The nanobody studied here covers a patch of beta strands and neighboring loops on a bacterial secretion system C-terminal sorting domain-containing protein. Every structure and outcome described is computed, and none rests on a binding measurement.

Target sequence: MSGIKVYPNPAQTQFTVTGITENSNITVTDMMGKVVYQTTSTTANQIQINATNWAKGLYIVQVKGNQSSTALKIIKK

Starting nanobody: QVQLQESGGGLVQAGGSLRLSCAASGSKFVPLGMGWYRQAPGKEREFVAGINLLGVTAYADSVKGRFTISRDNAKNTVYLQMNSLKPEDTAVYYCAVSLEPVGIGLWRREDVYDYWGQGTQVTVSS

Predicted complex (target, then binder):
Amino acid sequence: MSGIKVYPNPAQTQFTVTGITENSNITVTDMMGKVVYQTTSTTANQIQINATNWAKGLYIVQVKGNQSSTALKIIKK
Amino acid sequence: QVQLQESGGGLVQAGGSLRLSCAASGSKFVPLGMGWYRQAPGKEREFVAGINLLGVTAYADSVKGRFTISRDNAKNTVYLQMNSLKPEDTAVYYCAVSLEPVGIGLWRREDVYDYWGQGTQVTVSS
Repeated sequence: MSGIKVYPNPAQTQFTVTGITENSNITVTDMMGKVVYQTTSTTANQIQINATNWAKGLYIVQVKGNQSSTALKIIKK
Repeated sequence: QVQLQESGGGLVQAGGSLRLSCAASGSKFVPLGMGWYRQAPGKEREFVAGINLLGVTAYADSVKGRFTISRDNAKNTVYLQMNSLKPEDTAVYYCAVSLEPVGIGLWRREDVYDYWGQGTQVTVSS
């Protein structure tokens, strides 16, 4: 999971999660833990996420596979 | 598969301080939520404090202003600084982690935590 990155960060309208190497669920939550984006599963090695309607602030991007997970901070501006 | 190891408990006089630590190991999964619960003899286990990966915290009313939760994300370790200890703080303190996103209002629910430590005894004498 160490190869996962998000860009741009800060994000304005959208950002990309890249470096996905296994089937993964991606969940994005705000600072209070509210889910603003969730996949059921993806085989793509990257995914673009629309953040246009998200409030400005900090978010956690979780990428969870069957054997590991990672979590990254992203700033919505 | 996550191993939780609490440390820092012990015997202390009222008004004293203790610092608890809990390290999460043995897993490739990043804990999103980490928290502390306690159970006094004859009582139900109760929420003490929680913290998420972004550093947002919540506390039980009985410990606000006296206890401080913090975490070191690089070490997957959560801490509880306990100041101005009272005899009613005497309990077994348990560390808990969630691997799933959990809204801050749900941190007081035991069923949102995936793994629990074995507990460390804190005894506050008068």

Numbering runs sequentially along each chain, without an antibody scheme. The binder's CDR1 lies along target Q62 to T70, CDR2 meets target M31, M32, L58 to I60 and K73, and CDR3 reaches target T27, T29, M32, Q62 and K64. Mutations are always in the binder. Each mutant is built from and compared with the reference, the best design so far.

What does N52->V/V56->H do in CDR2? N52 hydrogen-bonds to the backbone of target M31, and V56 rests against target M31 and M32. The pair is predicted to be strongly deleterious, with no reliable binding pose. Valine's side chain cannot form that hydrogen bond, which may contribute.

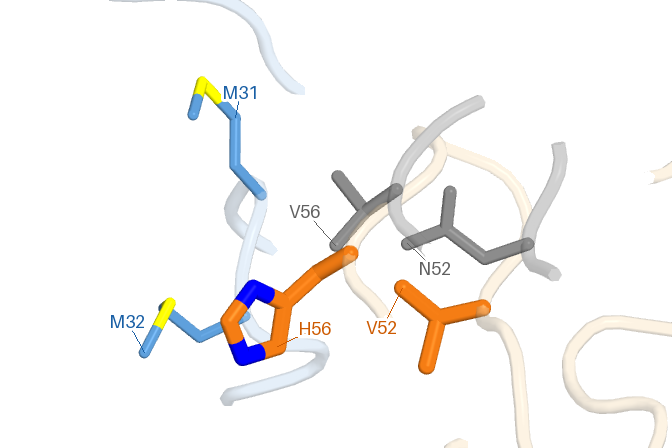
N52->V/V56->H beside target M31 and M32, with old side chains gray, new ones orange and target residues blue. Here and below, any dashes link polar atoms that lie close in one sampled model; the text goes by what most predictions agree on, which may be fewer bonds.

How does CDR1 respond to F29->Y/L32->V? F29 lies against target K64 and Q67 to S69, while L32 touches target Q62. A strongly deleterious effect is predicted. The complex is too uncertain to separate the added hydroxyl from the shortened side chain.

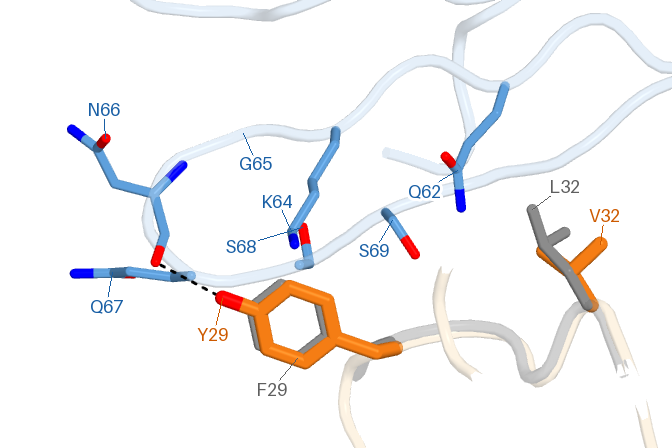
F29->Y/L32->V near target Q62 and K64 to S69.

What about F29->H/V30->N? Next to F29, V30 touches target T70 and hydrogen-bonds through its backbone to target S69. This mutant is predicted to be strongly deleterious and has no dependable placement. Two polar replacements may remove useful nonpolar packing.

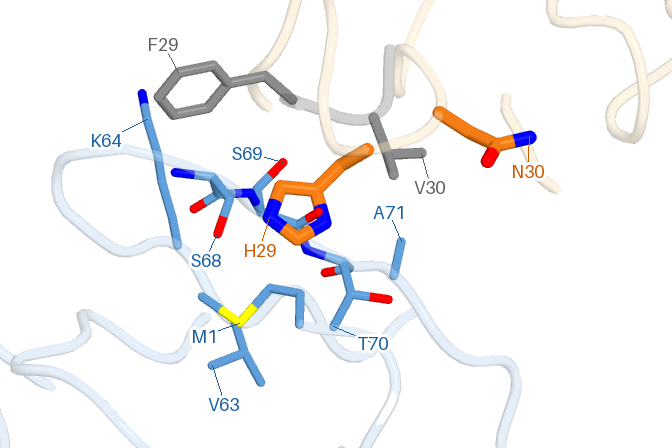
F29->H/V30->N overlaid on the reference pose, near target K64 and S68 to A71.

What follows from E100->M/I104->T in CDR3? E100 forms a salt bridge with target K64, and I104 meets target M32 through packing and a backbone hydrogen bond. The prediction is strongly deleterious, leaving the contacts unresolved. Losing the charge pair is one plausible cause.

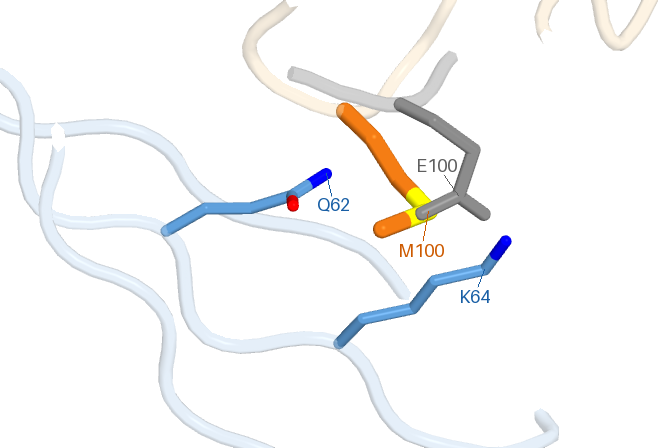
E100->M beside target Q62 and K64.

How does F29->L/L53->K/L99->P/I104->Y fare? Besides the F29 and I104 contacts, this involves L53, against target I60, and L99, whose backbone hydrogen-bonds to target Q62. Together they are predicted to be strongly deleterious. No clear pose emerges; lysine may suit the nonpolar contact poorly, and proline may distort CDR3.

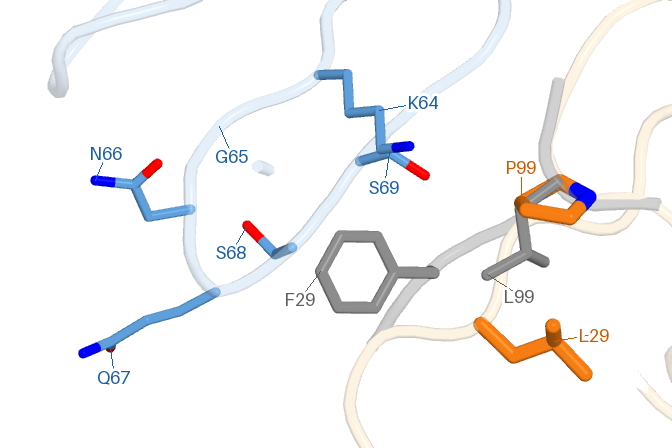
F29->L/L99->P overlaid on the reference pose, with target K64 to S69.

What happens with V30->P/L54->V/V102->I/I104->K? L54 nestles among target M31, L58, Y59, I60 and K73, V102 grazes target M32 and G33, and V30 and I104 supply backbone hydrogen bonds. The set is predicted to be strongly deleterious, with uncertain docking. Proline lacks an amide hydrogen and could disrupt bonding to target S69.

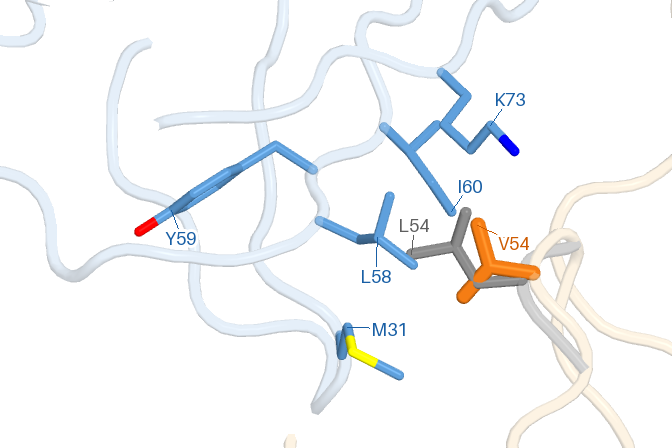
L54->V overlaid on the reference pose, among target M31, L58 to I60 and K73.

Does L32->I/L99->A matter? Both original leucines contact target Q62, L99 through its backbone. The change is predicted to be strongly deleterious. Without a trustworthy pose, altered loop packing is only a guess.

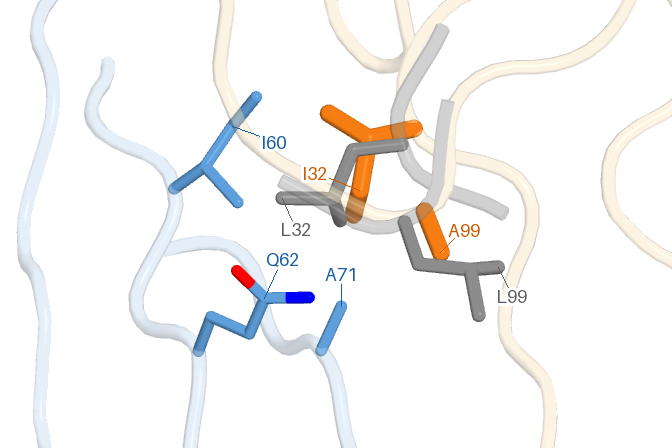
L32->I/L99->A with target I60, Q62 and A71.

Where does F29->L/L53->V/P101->R/G103->N lead? F29 adjoins target K64, L53 meets target I60, P101 sits on target T27 and T29, and G103 skims target M32 and G33. The predicted effect is strongly deleterious, and the binder's position becomes unclear. Smaller hydrophobic groups or a reshaped CDR3 could be responsible.

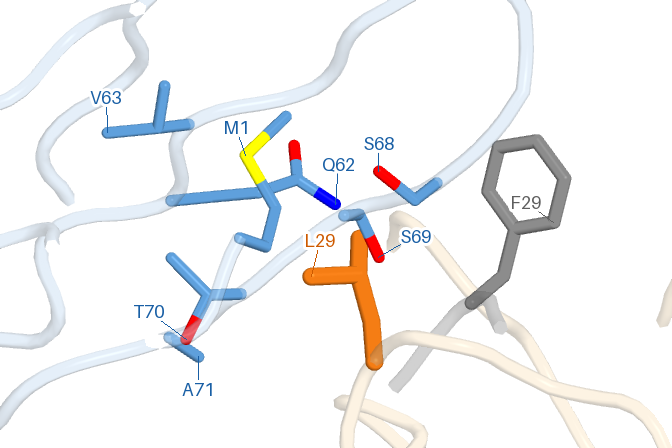
F29->L overlaid on the reference pose, near target Q62, V63 and S68 to A71.

What is the effect of F29->Y/V56->I? F29 covers target K64 and Q67 to S69, and V56 covers target M31 and M32. This pair is predicted to be deleterious. Those contacts persist, and Y29 adds a hydrogen bond to the backbone of target N66, so the contacts do not explain the decline.

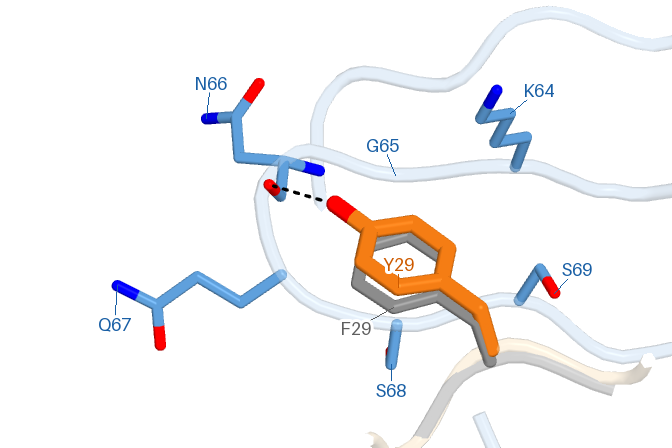
F29->Y against target K64 to S69.

And L32->V/L54->H/V56->Y/P101->K? L32 touches target Q62, L54 and V56 share target M31, and P101 meets target T27 and T29. The combination is predicted to be strongly deleterious, without a credible pose. Polar rings may fit poorly around the target's methionines.

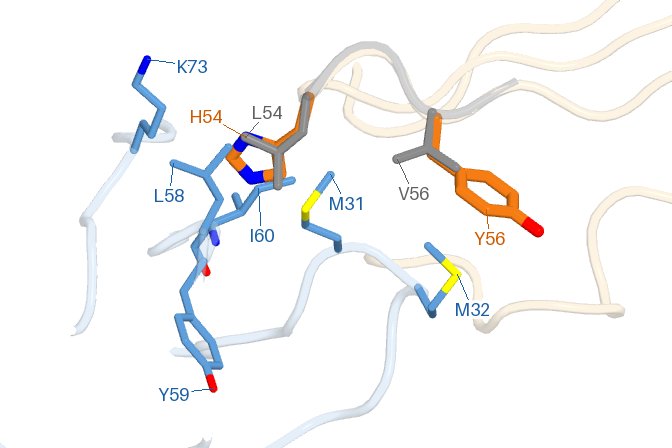
L54->H/V56->Y overlaid on the reference pose, near target M31, M32, I60 and K73.

What comes of F29->W/L32->M? F29 leans on target K64 and Q67 to S69, and L32 on target Q62. The mutant is predicted to be beneficial and becomes the reference. Both positions keep their partners, while W29 adds target N66 and M32 adds target A71. A broader ring and a longer, flexible chain probably cover the surface better, though their contributions cannot be separated.

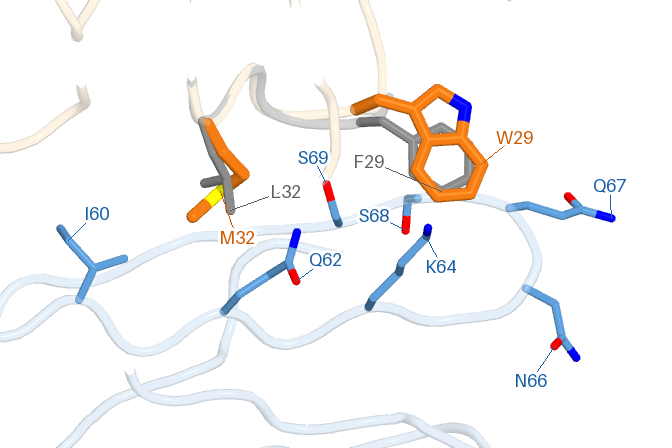
F29->W/L32->M with target Q62, K64 and N66 to S69.

How does L53->W/L54->G/G103->V/I104->V compare? Both leucines touch target I60, with L54 also filling the surrounding patch; G103 and I104 lie by target M32. These mutations are predicted to be beneficial and are all carried forward. W53 spans target I60, A71, L72 and K73, whereas G54 only brushes target M31 and I60. V103 makes faint contact, and V104 preserves the packing and backbone bond with target M32. Tryptophan's reach may outweigh the lost leucine contacts.

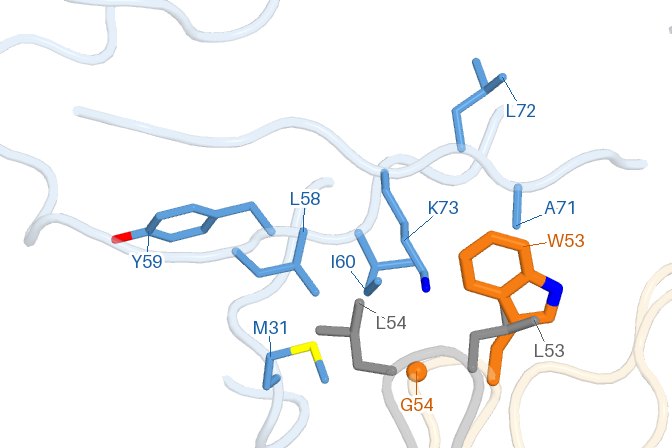
L53->W/L54->G among target M31, L58 to I60 and A71 to K73.

What does W29->S/M32->G/P101->L/V103->E bring? W29 covers the target loop around N66, binder M32 meets target Q62 and A71, P101 touches target T29, and V103 grazes target M32 to K34. A strongly deleterious result is predicted, with no settled pose. Stripping two large CDR1 side chains likely removes substantial packing.

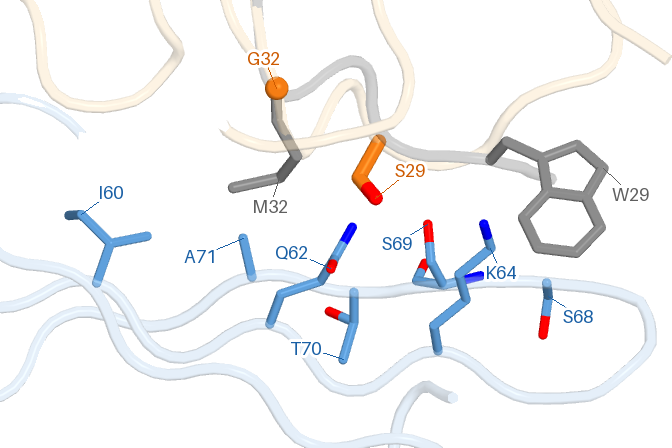
W29->S/M32->G overlaid on the reference pose, near target Q62, K64 and S68 to A71.

Does K28->R/V102->M make a difference? K28 touches target S68 and pairs backbones with target S69, while V102 lightly contacts target M32 and G33. The pair is predicted to be deleterious. The new residues make the same contacts, leaving the cause unexplained.

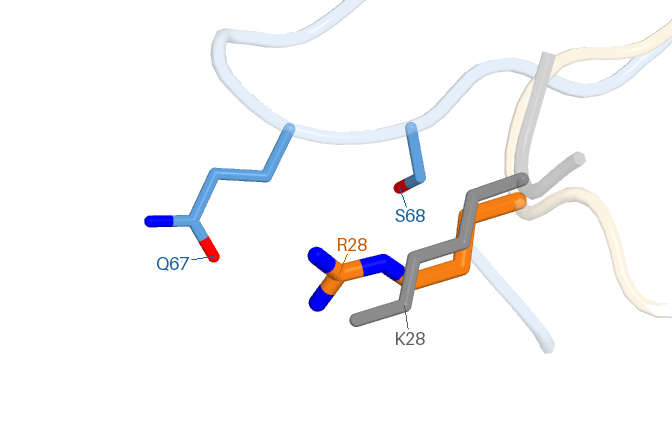
K28->R beside target Q67 and S68.

What results from W29->Y/W53->L/E100->D/V104->L? W29 and E100 share target K64, W53 covers target I60 and A71 to K73, and V104 holds target M32. The set is predicted to be strongly deleterious, and its interface is indeterminate. Replacing both tryptophans and shortening the acid may leave these positions short of their partners.

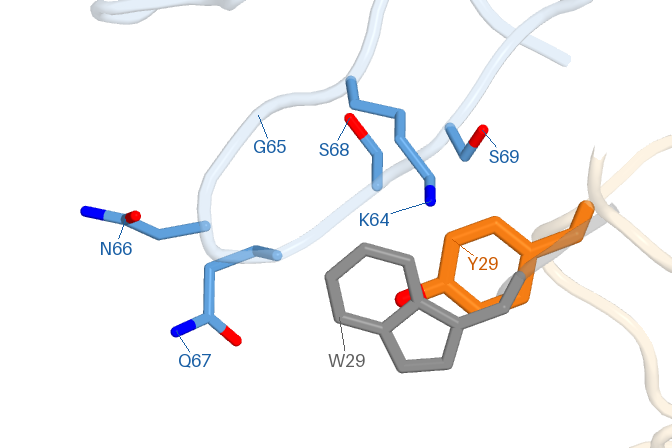
W29->Y with target K64 to S69.

How about V56->L/L99->N/V102->E/V103->T? V56 touches target M31, L99 bonds to target Q62, and V102 and V103 skim the target loop around G33. This mutant is predicted to be strongly deleterious. It cannot be placed reliably, perhaps because added polarity unsettles CDR3.

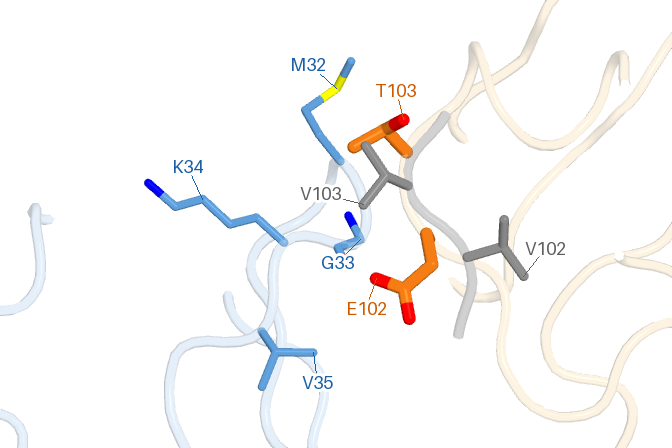
V102->E/V103->T overlaid on the reference pose, beside target M32 to V35.

What changes with K28->W/W29->F/L99->Y/V104->L? K28, L99 and V104 make backbone hydrogen bonds to target S69, Q62 and M32, respectively, and W29 lies over target N66 to S69. The prediction is strongly deleterious, with no convincing pose. Bulkier side chains might push those backbones out of alignment.

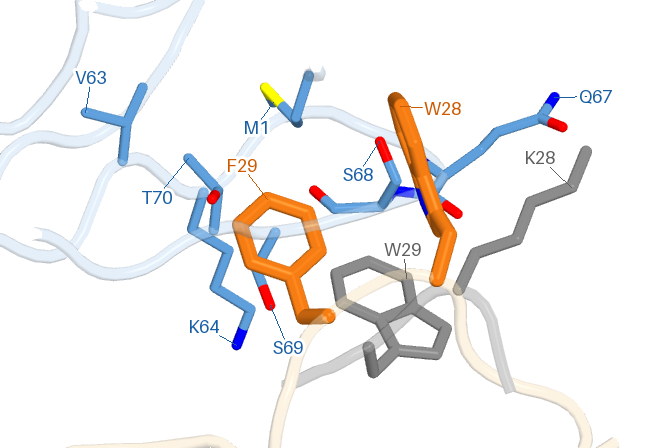
K28->W/W29->F overlaid on the reference pose, near target K64 and Q67 to T70.

How does V30->T/G33->V/G54->L/G105->S turn out? V30 contacts target S69 and T70, G54 brushes target M31 and I60, and binder G33 and G105 have no consistent target contact. The combination is predicted to be beneficial and becomes the reference. T30 keeps valine's contacts and adds a hydrogen bond to the backbone of target S69. Restored L54 fits against target M31, L58, I60 and K73. Elsewhere, V103 settles onto target G33, and E100 loses its packing against target K64 but keeps the salt bridge. The new hydroxyl and refilled hydrophobic patch may both help, although neither is tested alone.

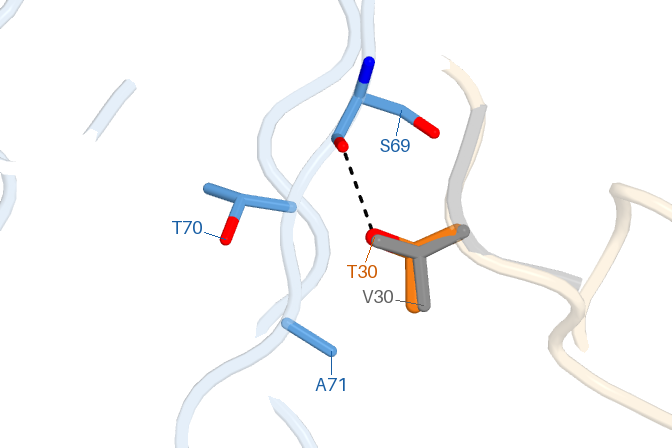
V30->T beside target S69, T70 and A71.

What does T30->I/P101->K do? T30 bonds to target S69 and touches target T70, while P101 rests on target T29. The pair is predicted to be strongly deleterious, with an uncertain pose. Losing threonine's hydroxyl is unlikely to explain everything, since valine also serves here; isoleucine's bulk or the loss of proline's rigidity may matter.

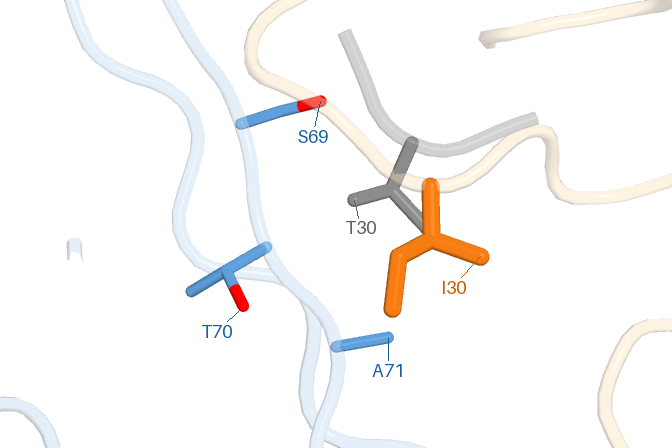
T30->I overlaid on the reference pose, beside target S69 to A71.

The best design carries F29->W/V30->T/L32->M/G33->V/L53->W/G103->V/I104->V/G105->S, a set predicted to be strongly beneficial relative to the start, with a confidently modelled interface.

Final nanobody: QVQLQESGGGLVQAGGSLRLSCAASGSKWTPMVMGWYRQAPGKEREFVAGINWLGVTAYADSVKGRFTISRDNAKNTVYLQMNSLKPEDTAVYYCAVSLEPVVVSLWRREDVYDYWGQGTQVTVSS

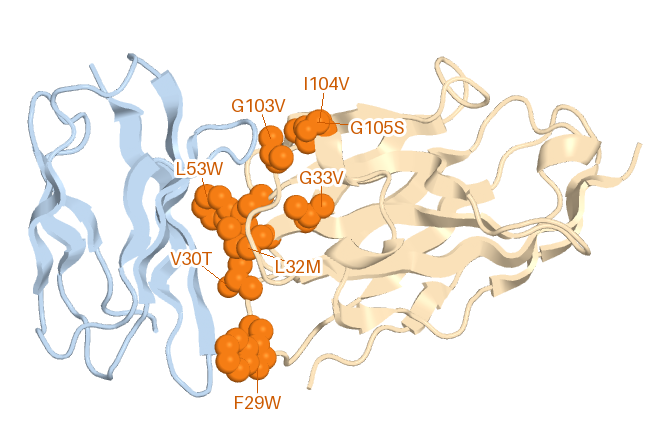
The whole final complex, with the target pale blue, the binder pale orange and side chains that differ from the start as orange spheres.

Against this target, the predictions favor broad nonpolar side chains supported by precise hydrogen bonds. In CDR1, that means W29 over target K64 and N66 to S69, a flexible M32 reaching target Q62 and A71, and K28 and a small, hydroxyl-bearing T30 bonding to target S69. In CDR2, they favor aromatic W53 and aliphatic L54 around target I60 and K73, with polar N52 and compact V56 at target M31. In CDR3, they retain L99 at target Q62, acidic E100 opposite target K64, P101 on target T29, and valines at 103 and 104 against target G33 and M32.

Because mutations always come in groups, these individual preferences remain inferences. The predictions disfavor combinations that shrink the ring at binder position 29, remove or shorten the acid at 100, replace V56, L99 or P101, or introduce charge at 101 to 104.